Student: Which surface of the target does this nanobody cover? The target is a bacterial GIY-YIG nuclease family protein.

Target sequence: MRRDRRSLIREFKETPRPAGVYRVHNTKNDRSLVGSSANLPGILNRHRFALENGSHLDKQLQADWNRHGAKAFEFEVLDELDLHDDPGFDPTDDLGVLRRMWTEKLVASGARLYKESFRGL

Starting nanobody: QVQLQESGGGLVQAGGSLRLSCAASGSIGRVLATDWDRQAPGKQRELVATIFGNGRTLYADSVKGRFTISRDNAKNTVYLQMNSLKPEDTAVYYCNALVYYRGRGTSNYWGQGTQVTVSS

Computed backbone of the complex, before any changes:
Amino acid sequence: MRRDRRSLIREFKETPRPAGVYRVHNTKNDRSLVGSSANLPGILNRHRFALENGSHLDKQLQADWNRHGAKAFEFEVLDELDLHDDPGFDPTDDLGVLRRMWTEKLVASGARLYKESFRGL
Amino acid sequence: QVQLQESGGGLVQAGGSLRLSCAASGSIGRVLATDWDRQAPGKQRELVATIFGNGRTLYADSVKGRFTISRDNAKNTVYLQMNSLKPEDTAVYYCNALVYYRGRGTSNYWGQGTQVTVSS
């Protein structure tokens, strides 16, 4: 029989991770990759891993990483989305709205963004 | 629905200060950001400052260090404190709120604008 106790433990351990908007900031040229995720720590780790292995989808970001090294880059959270208590809640639309708004406001203020910041916008 | 009412504009000498207010009333939607924009005669509307729902702020380079955007949640009011005003700050200033309604998406609401005139 499946383990109901393990299922309950997983539900407790799966406290919602921070969801929201992040950036990967190149301090050498002041250019940023901006995106959103339902799991902010996870996506930032994925970006770091891809950059370390030379496999990042943003070719210019990868080139800048290779040129300037990891210490030139800052990984940060810009905004968090409060996850609702609704059991059926899917935050995808809310994250998309938040990401579009942040991206547009940053550009309007003069920020320079890597091309993948606009993917799907 | 959200209604926005700007106030606090006027005539001021260069080097002076003004404080604009943007009072919001109406709908319960989630306010994602409130902006101050401005438009001078013959020029395009430009962003001056933003305050996000989380309290972070952004400023246009032309106003950094001189203008401060802030929010009083108890009064549903966003302020723009404008110091060290210059003739080139002369414009109609508008507040804009970006509001998210689940199931409907986002809507922008604009105030009517308030004139700021900075004399030399």

Tutor: It covers one face of a helix, from D94 to S109, along with a neighbouring strand around L78 and the loop that follows. Numbering runs sequentially along each chain, without an antibody scheme. All structures and outcomes here are computed predictions, not laboratory measurements.

Student: Each trial builds on the incumbent, the best design so far. The first changes T to S at position 106, in CDR3, where threonine rests against the target's V97.

Tutor: That is expected to be a weaker binder. Serine only grazes V97, probably because it lacks threonine's methyl group, and the binder's Y100 also loses touch with that valine. The starting design stays.

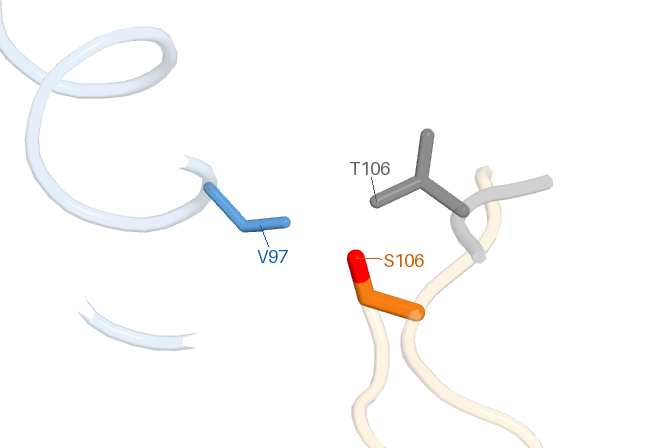
T to S at position 106 beside the target's V97, with the old side chain gray, the new one orange and target residues blue. Here and below, any dashes link polar atoms that lie close in one sampled model; the discussion ignores those that don't recur across predictions.

Student: What about N to P at position 54 with L to A at position 58, both in CDR2? The asparagine hydrogen-bonds to the target's D79 and L78 backbone; the leucine lies against its K105, L106 and S109.

Tutor: By the model, the pair is far less likely to bind, and no reliable pose emerges. Proline cannot donate hydrogen bonds and alanine covers little surface, so either could be responsible.

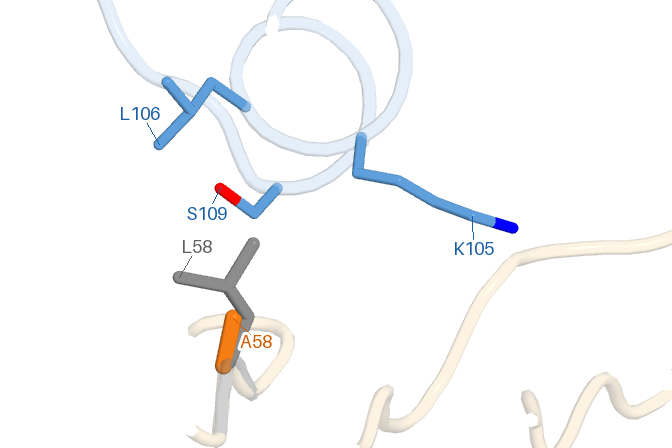
L to A at position 58, overlaid on the incumbent's pose, with the target's K105, L106 and S109.

Student: And Y to L at position 100, in CDR3? Tyrosine hydrogen-bonds to the target's D94 and touches V97.

Tutor: This is expected to be a stronger binder, and it becomes the incumbent. Leucine touches D94 without the hydrogen bond. In CDR1, R30 gains a salt bridge to the target's D79 and a hydrogen bond to its E80 backbone, while L32 meets the target's L98. The smaller side chain may let the nanobody settle more closely.

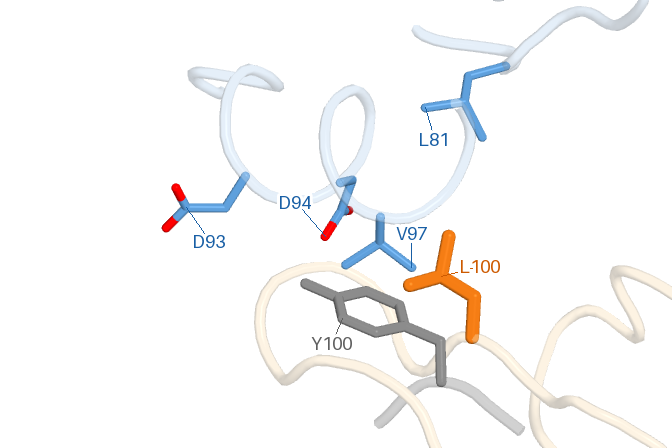
Y to L at position 100, with the target's L81, D93, D94 and V97.

Student: How does L to E at position 58 fare? That leucine covers the target's K105, L106 and S109.

Tutor: It is much less likely to bind, by the model. Glutamate still reaches L106 and S109 but loses K105, forming no salt bridge with it. A charge beside the greasy L106 is probably costly.

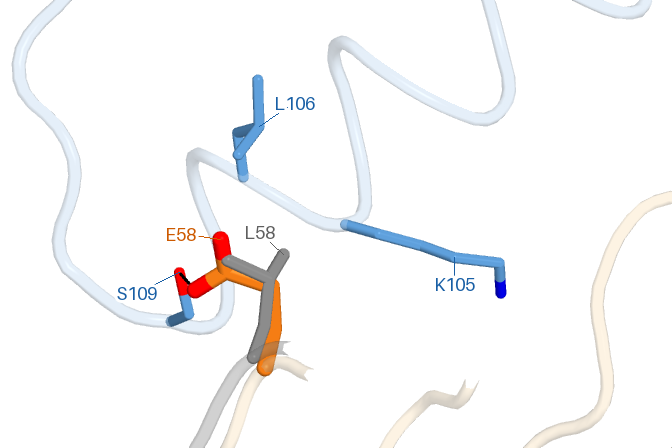
L to E at position 58, with the target's K105, L106 and S109.

Student: Then R to W at position 56, in CDR2. Arginine pairs with the target's E76, hydrogen-bonds to the V77 and L78 backbone, and leans on L78 and W102.

Tutor: The model finds it about as likely to bind, so arginine stays. Tryptophan keeps only the contacts with L78 and W102. Its broad ring may make up for the lost polar bonds.

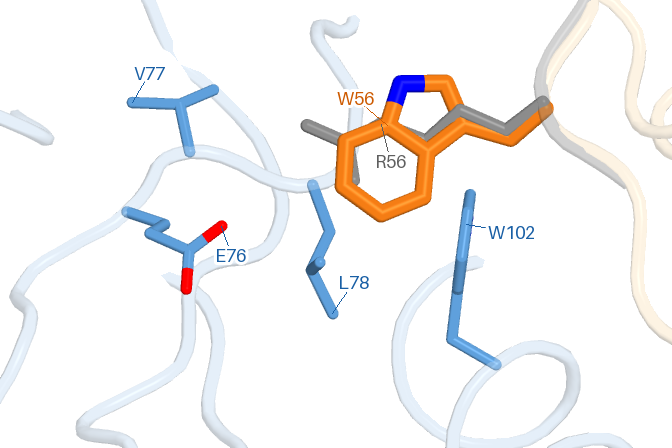
R to W at position 56, with the target's E76, V77, L78 and W102.

Student: What of L to W at position 58, where leucine meets the target's K105, L106 and S109?

Tutor: A far weaker binder is expected, and the model cannot place it with confidence. The double ring may be too large to sit against the helix.

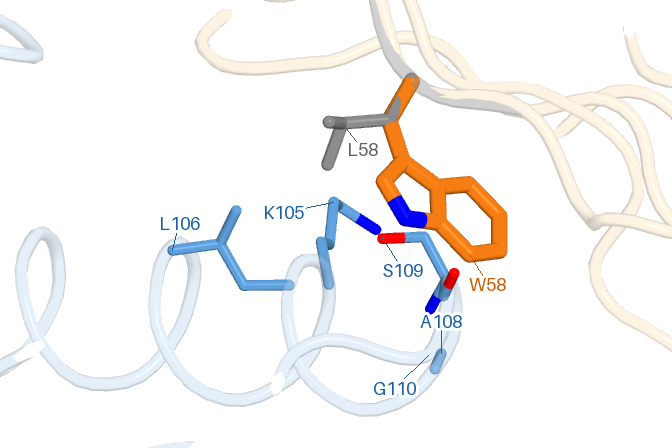
L to W at position 58, overlaid on the incumbent's pose, with the target's K105, L106, A108, S109 and G110.

Student: Next is F to L at position 52, in CDR2. Phenylalanine nestles among the target's M101, W102 and K105.

Tutor: Binding becomes far less likely, by the model, with no dependable pose. Leucine is also hydrophobic, so the ring's size and flat shape are probably what suit this spot.

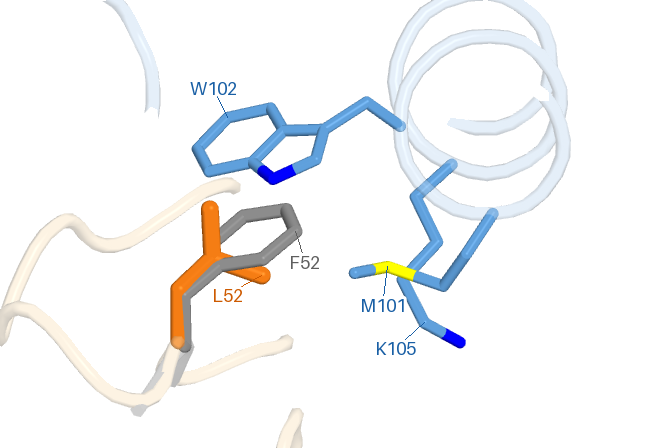
F to L at position 52, overlaid on the incumbent's pose, with the target's M101, W102 and K105.

Student: Suppose we combine L to E at position 98 with L to Y at position 100. These CDR3 leucines touch the target's M101 and D94, respectively.

Tutor: The result is expected to be a much weaker binder, and its placement is uncertain. Restoring tyrosine makes this the starting design plus E98. Since the starting design does dock, the glutamate is implicated, probably because it puts a charge against methionine.

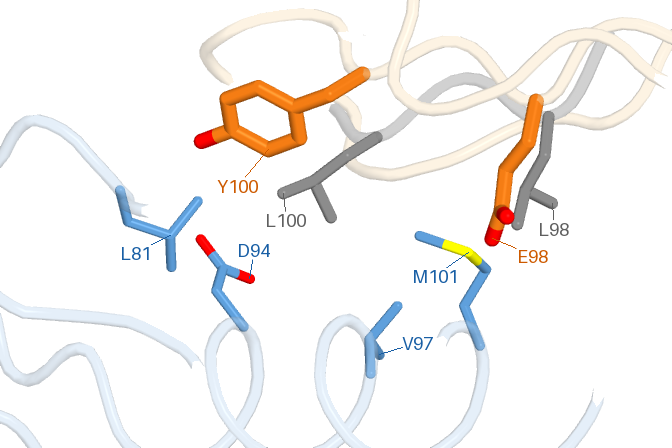
L to E at position 98 and L to Y at position 100, overlaid on the incumbent's pose, with the target's L81, D94, V97 and M101.

Student: How about T to E at position 50, in CDR2, with R to M at position 102, in CDR3? Threonine touches the target's K105; arginine pairs with its D86 and lies against F89.

Tutor: By the model, this variant is far less likely to bind. E50 forms a salt bridge with K105, but the binder's D35 loses its own. M102 touches the target's L81, F89 and D94 while giving up the D86 pairing. The new bridge may merely displace an old one, though the two changes cannot be separated.

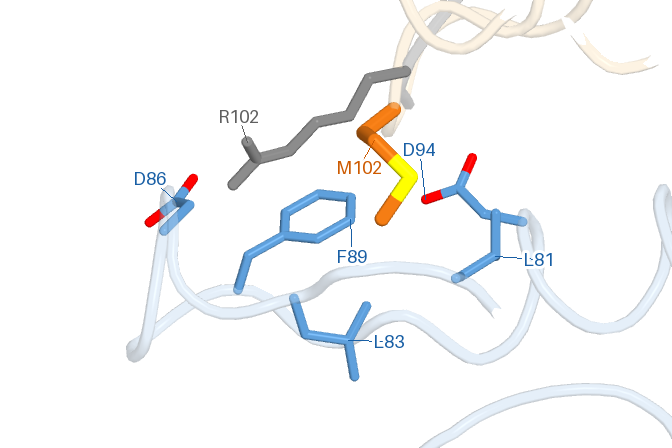
R to M at position 102, with the target's L81, L83, D86, F89 and D94.

Student: In CDR1, what follows from L to M at position 32 with D to Q at position 35? Leucine contacts the target's L98 and M101, and aspartate forms a salt bridge with its K105.

Tutor: We expect a much weaker binder. Methionine keeps the same partners, while glutamine offers K105 a neutral hydrogen bond. Losing the charge pair is a plausible cause, but neither change is tested alone.

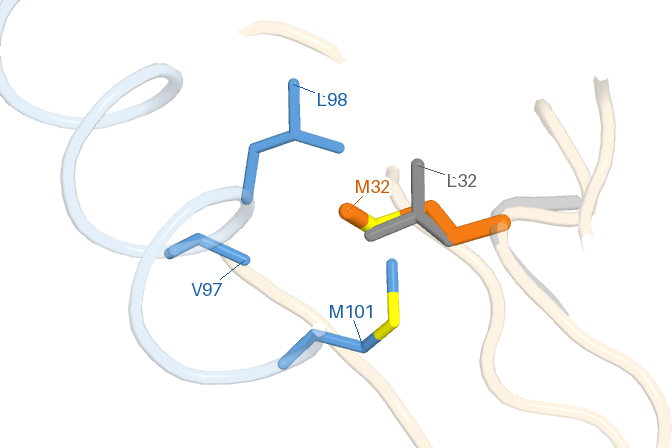
L to M at position 32, with the target's V97, L98 and M101.

Student: And D to T at position 35 with T to I at position 50? Both old residues meet the target's K105, the aspartate through its salt bridge.

Tutor: This pair is far less likely to bind, by the model, which settles on no trustworthy pose. Together the changes remove a negative charge and a hydroxyl, perhaps leaving the lysine poorly accommodated.

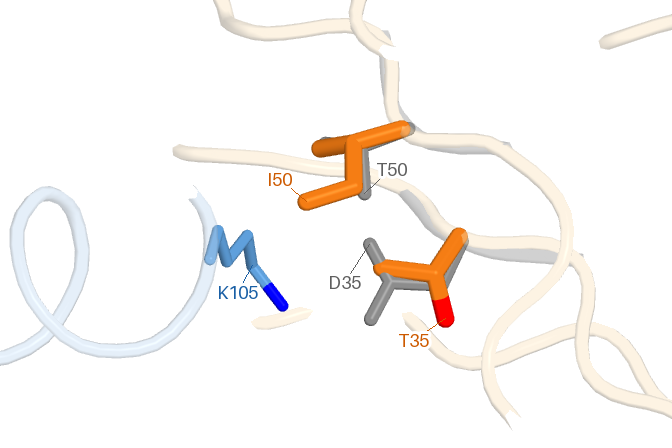
D to T at position 35 and T to I at position 50, overlaid on the incumbent's pose, with the target's K105.

Student: What does L to F at position 58 do? Leucine there still touches the target's K105, L106 and S109.

Tutor: It is expected to make a far weaker binder. The ring keeps L106 and S109 but trades K105 for W102, and the binder's R56 loses its hydrogen bond to the target's L78 backbone. Hydrophobicity alone seems insufficient without leucine's shape.

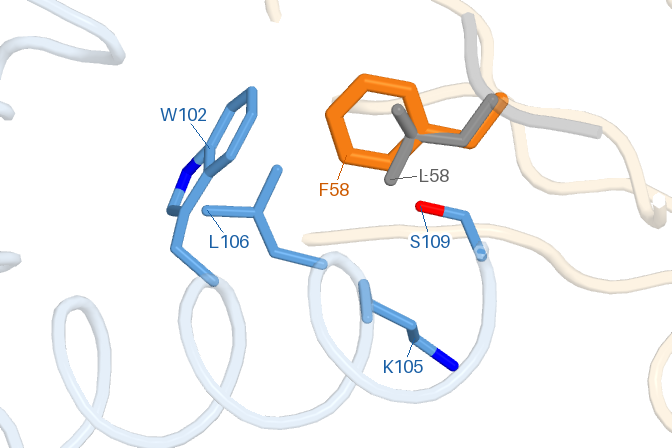
L to F at position 58, with the target's W102, K105, L106 and S109.

Student: Now T to Y at position 50, replacing the threonine beside the target's K105.

Tutor: The model rates it much less likely to bind and gives no convincing pose. A large ring probably crowds the space around the lysine.

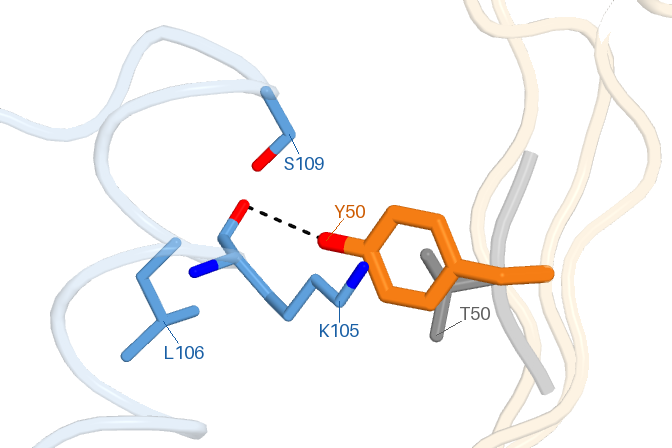
T to Y at position 50, with the target's K105, L106 and S109.

Student: And L to Y at position 58, again replacing the leucine against the target's K105, L106 and S109?

Tutor: That too is expected to be a much weaker binder, without a reliable placement. With every aromatic tried here faring badly, the site appears to suit a compact, branched side chain.

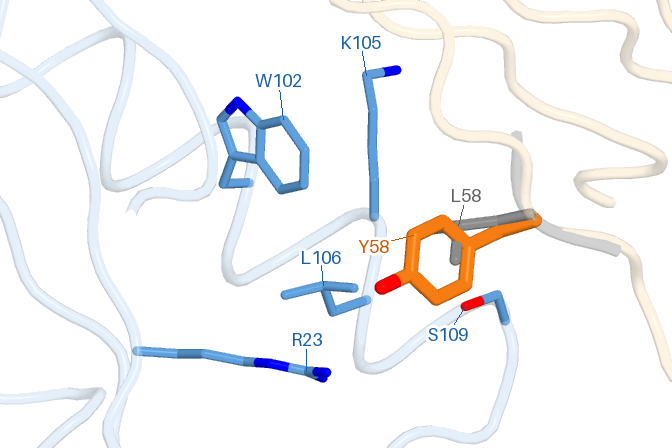
L to Y at position 58, with the target's R23, W102, K105, L106 and S109.

Student: What about L to V at position 98, where the binder's leucine touches the target's M101?

Tutor: It is more likely to bind, by the model, and becomes the incumbent. Valine only brushes M101 and K105, but the binder's A33 now meets M101 and its framework L47 reaches the target's S109. Less bulk, still nonpolar, may let neighbouring residues approach the helix.

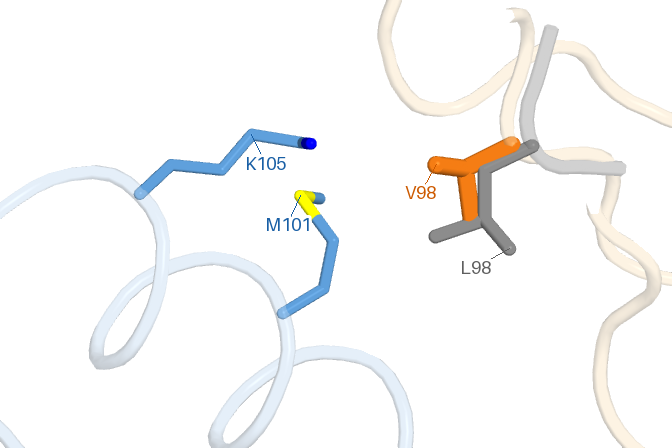
L to V at position 98, with the target's M101 and K105.

Student: Then N to S at position 54. In this incumbent, asparagine hydrogen-bonds to the target's L78 backbone.

Tutor: A far weaker binder is expected, with no pose the model trusts. Serine may be too short to reach the strand, or may shape CDR2 differently.

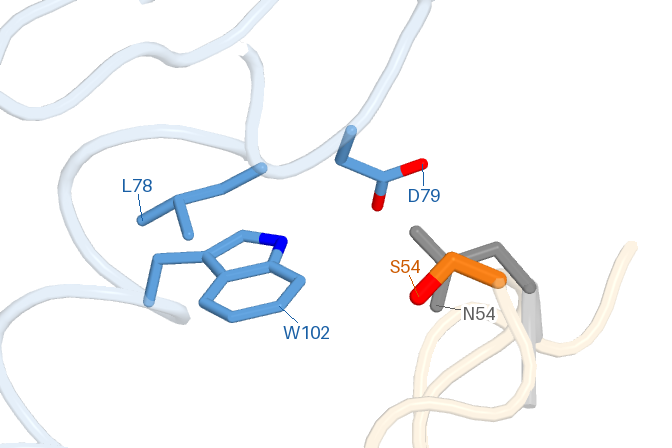
N to S at position 54, overlaid on the incumbent's pose, with the target's L78, D79 and W102.

Student: How does T to I at position 57 fare with T to S at position 106? The first threonine, in CDR2, has no steady target contact; the second touches the target's V97.

Tutor: The combination is expected to be a stronger binder, and both changes enter the incumbent. I57 likewise makes no lasting contact, S106 only skims V97, and the binder's L100 gains a contact with that valine. These contacts do not really explain the gain. Serine alone did worse earlier, but in a different background, so isoleucine cannot simply take the credit.

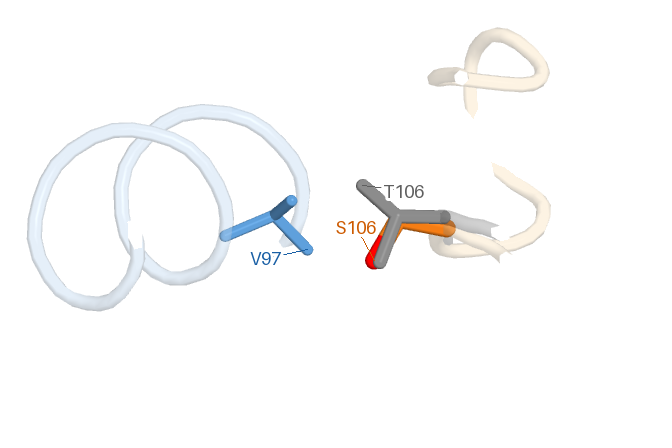
T to S at position 106, with the target's V97.

Student: And D to Y at position 35? Aspartate sits against the target's K105 and forms the salt bridge.

Tutor: By the model, it is far less likely to bind, and no credible pose appears. Tyrosine removes the charge and adds bulk. Every variant lacking this aspartate fares badly, which suggests that the charge pair matters.

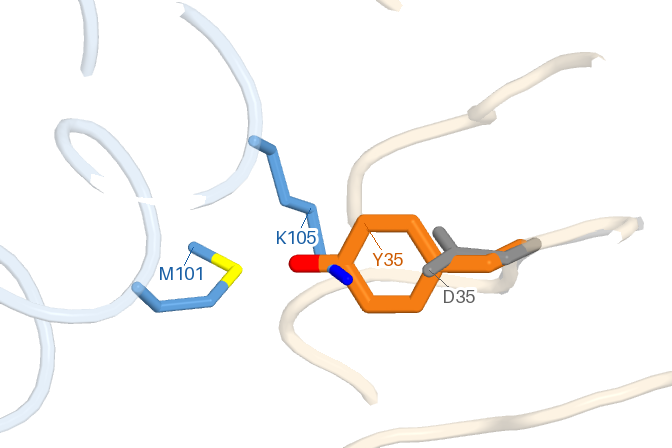
D to Y at position 35, overlaid on the incumbent's pose, with the target's M101 and K105.

Student: Which design comes out best?

Tutor: The one carrying I57, V98, L100 and S106. It is expected to be a far stronger binder than the start, and its predicted interface is confident.

Final sequence: QVQLQESGGGLVQAGGSLRLSCAASGSIGRVLATDWDRQAPGKQRELVATIFGNGRILYADSVKGRFTISRDNAKNTVYLQMNSLKPEDTAVYYCNAVVLYRGRGSSNYWGQGTQVTVSS

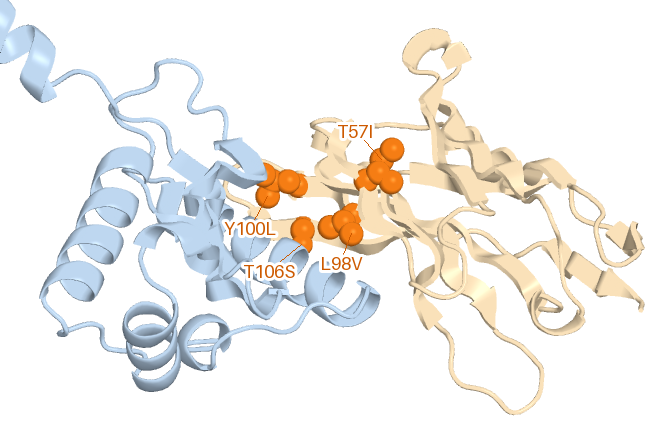
The whole final complex, with the target pale blue, the binder pale orange and side chains that differ from the start as orange spheres.

Student: So what does this target want from a binder?

Tutor: The predictions favor a close fit around the target's K105: aspartate at binder position 35 to pair with it, a small threonine at 50, phenylalanine at 52 reaching M101 and W102, and leucine at 58 reaching L106 and S109.

Along the target's strand, they favor asparagine at binder position 54, while 56 accepts arginine or tryptophan against L78 and W102. The binder's R30 and R102 pair with the target's D79 and D86, though neither is tested alone. In CDR3, modest nonpolar side chains do best: valine at 98 by the target's M101, and leucine at 100 by its D94 and V97.

The predictions argue against aromatics at binder positions 35, 50 and 58, glutamate at 58 or 98, leucine in place of the ring at 52, and serine at 54.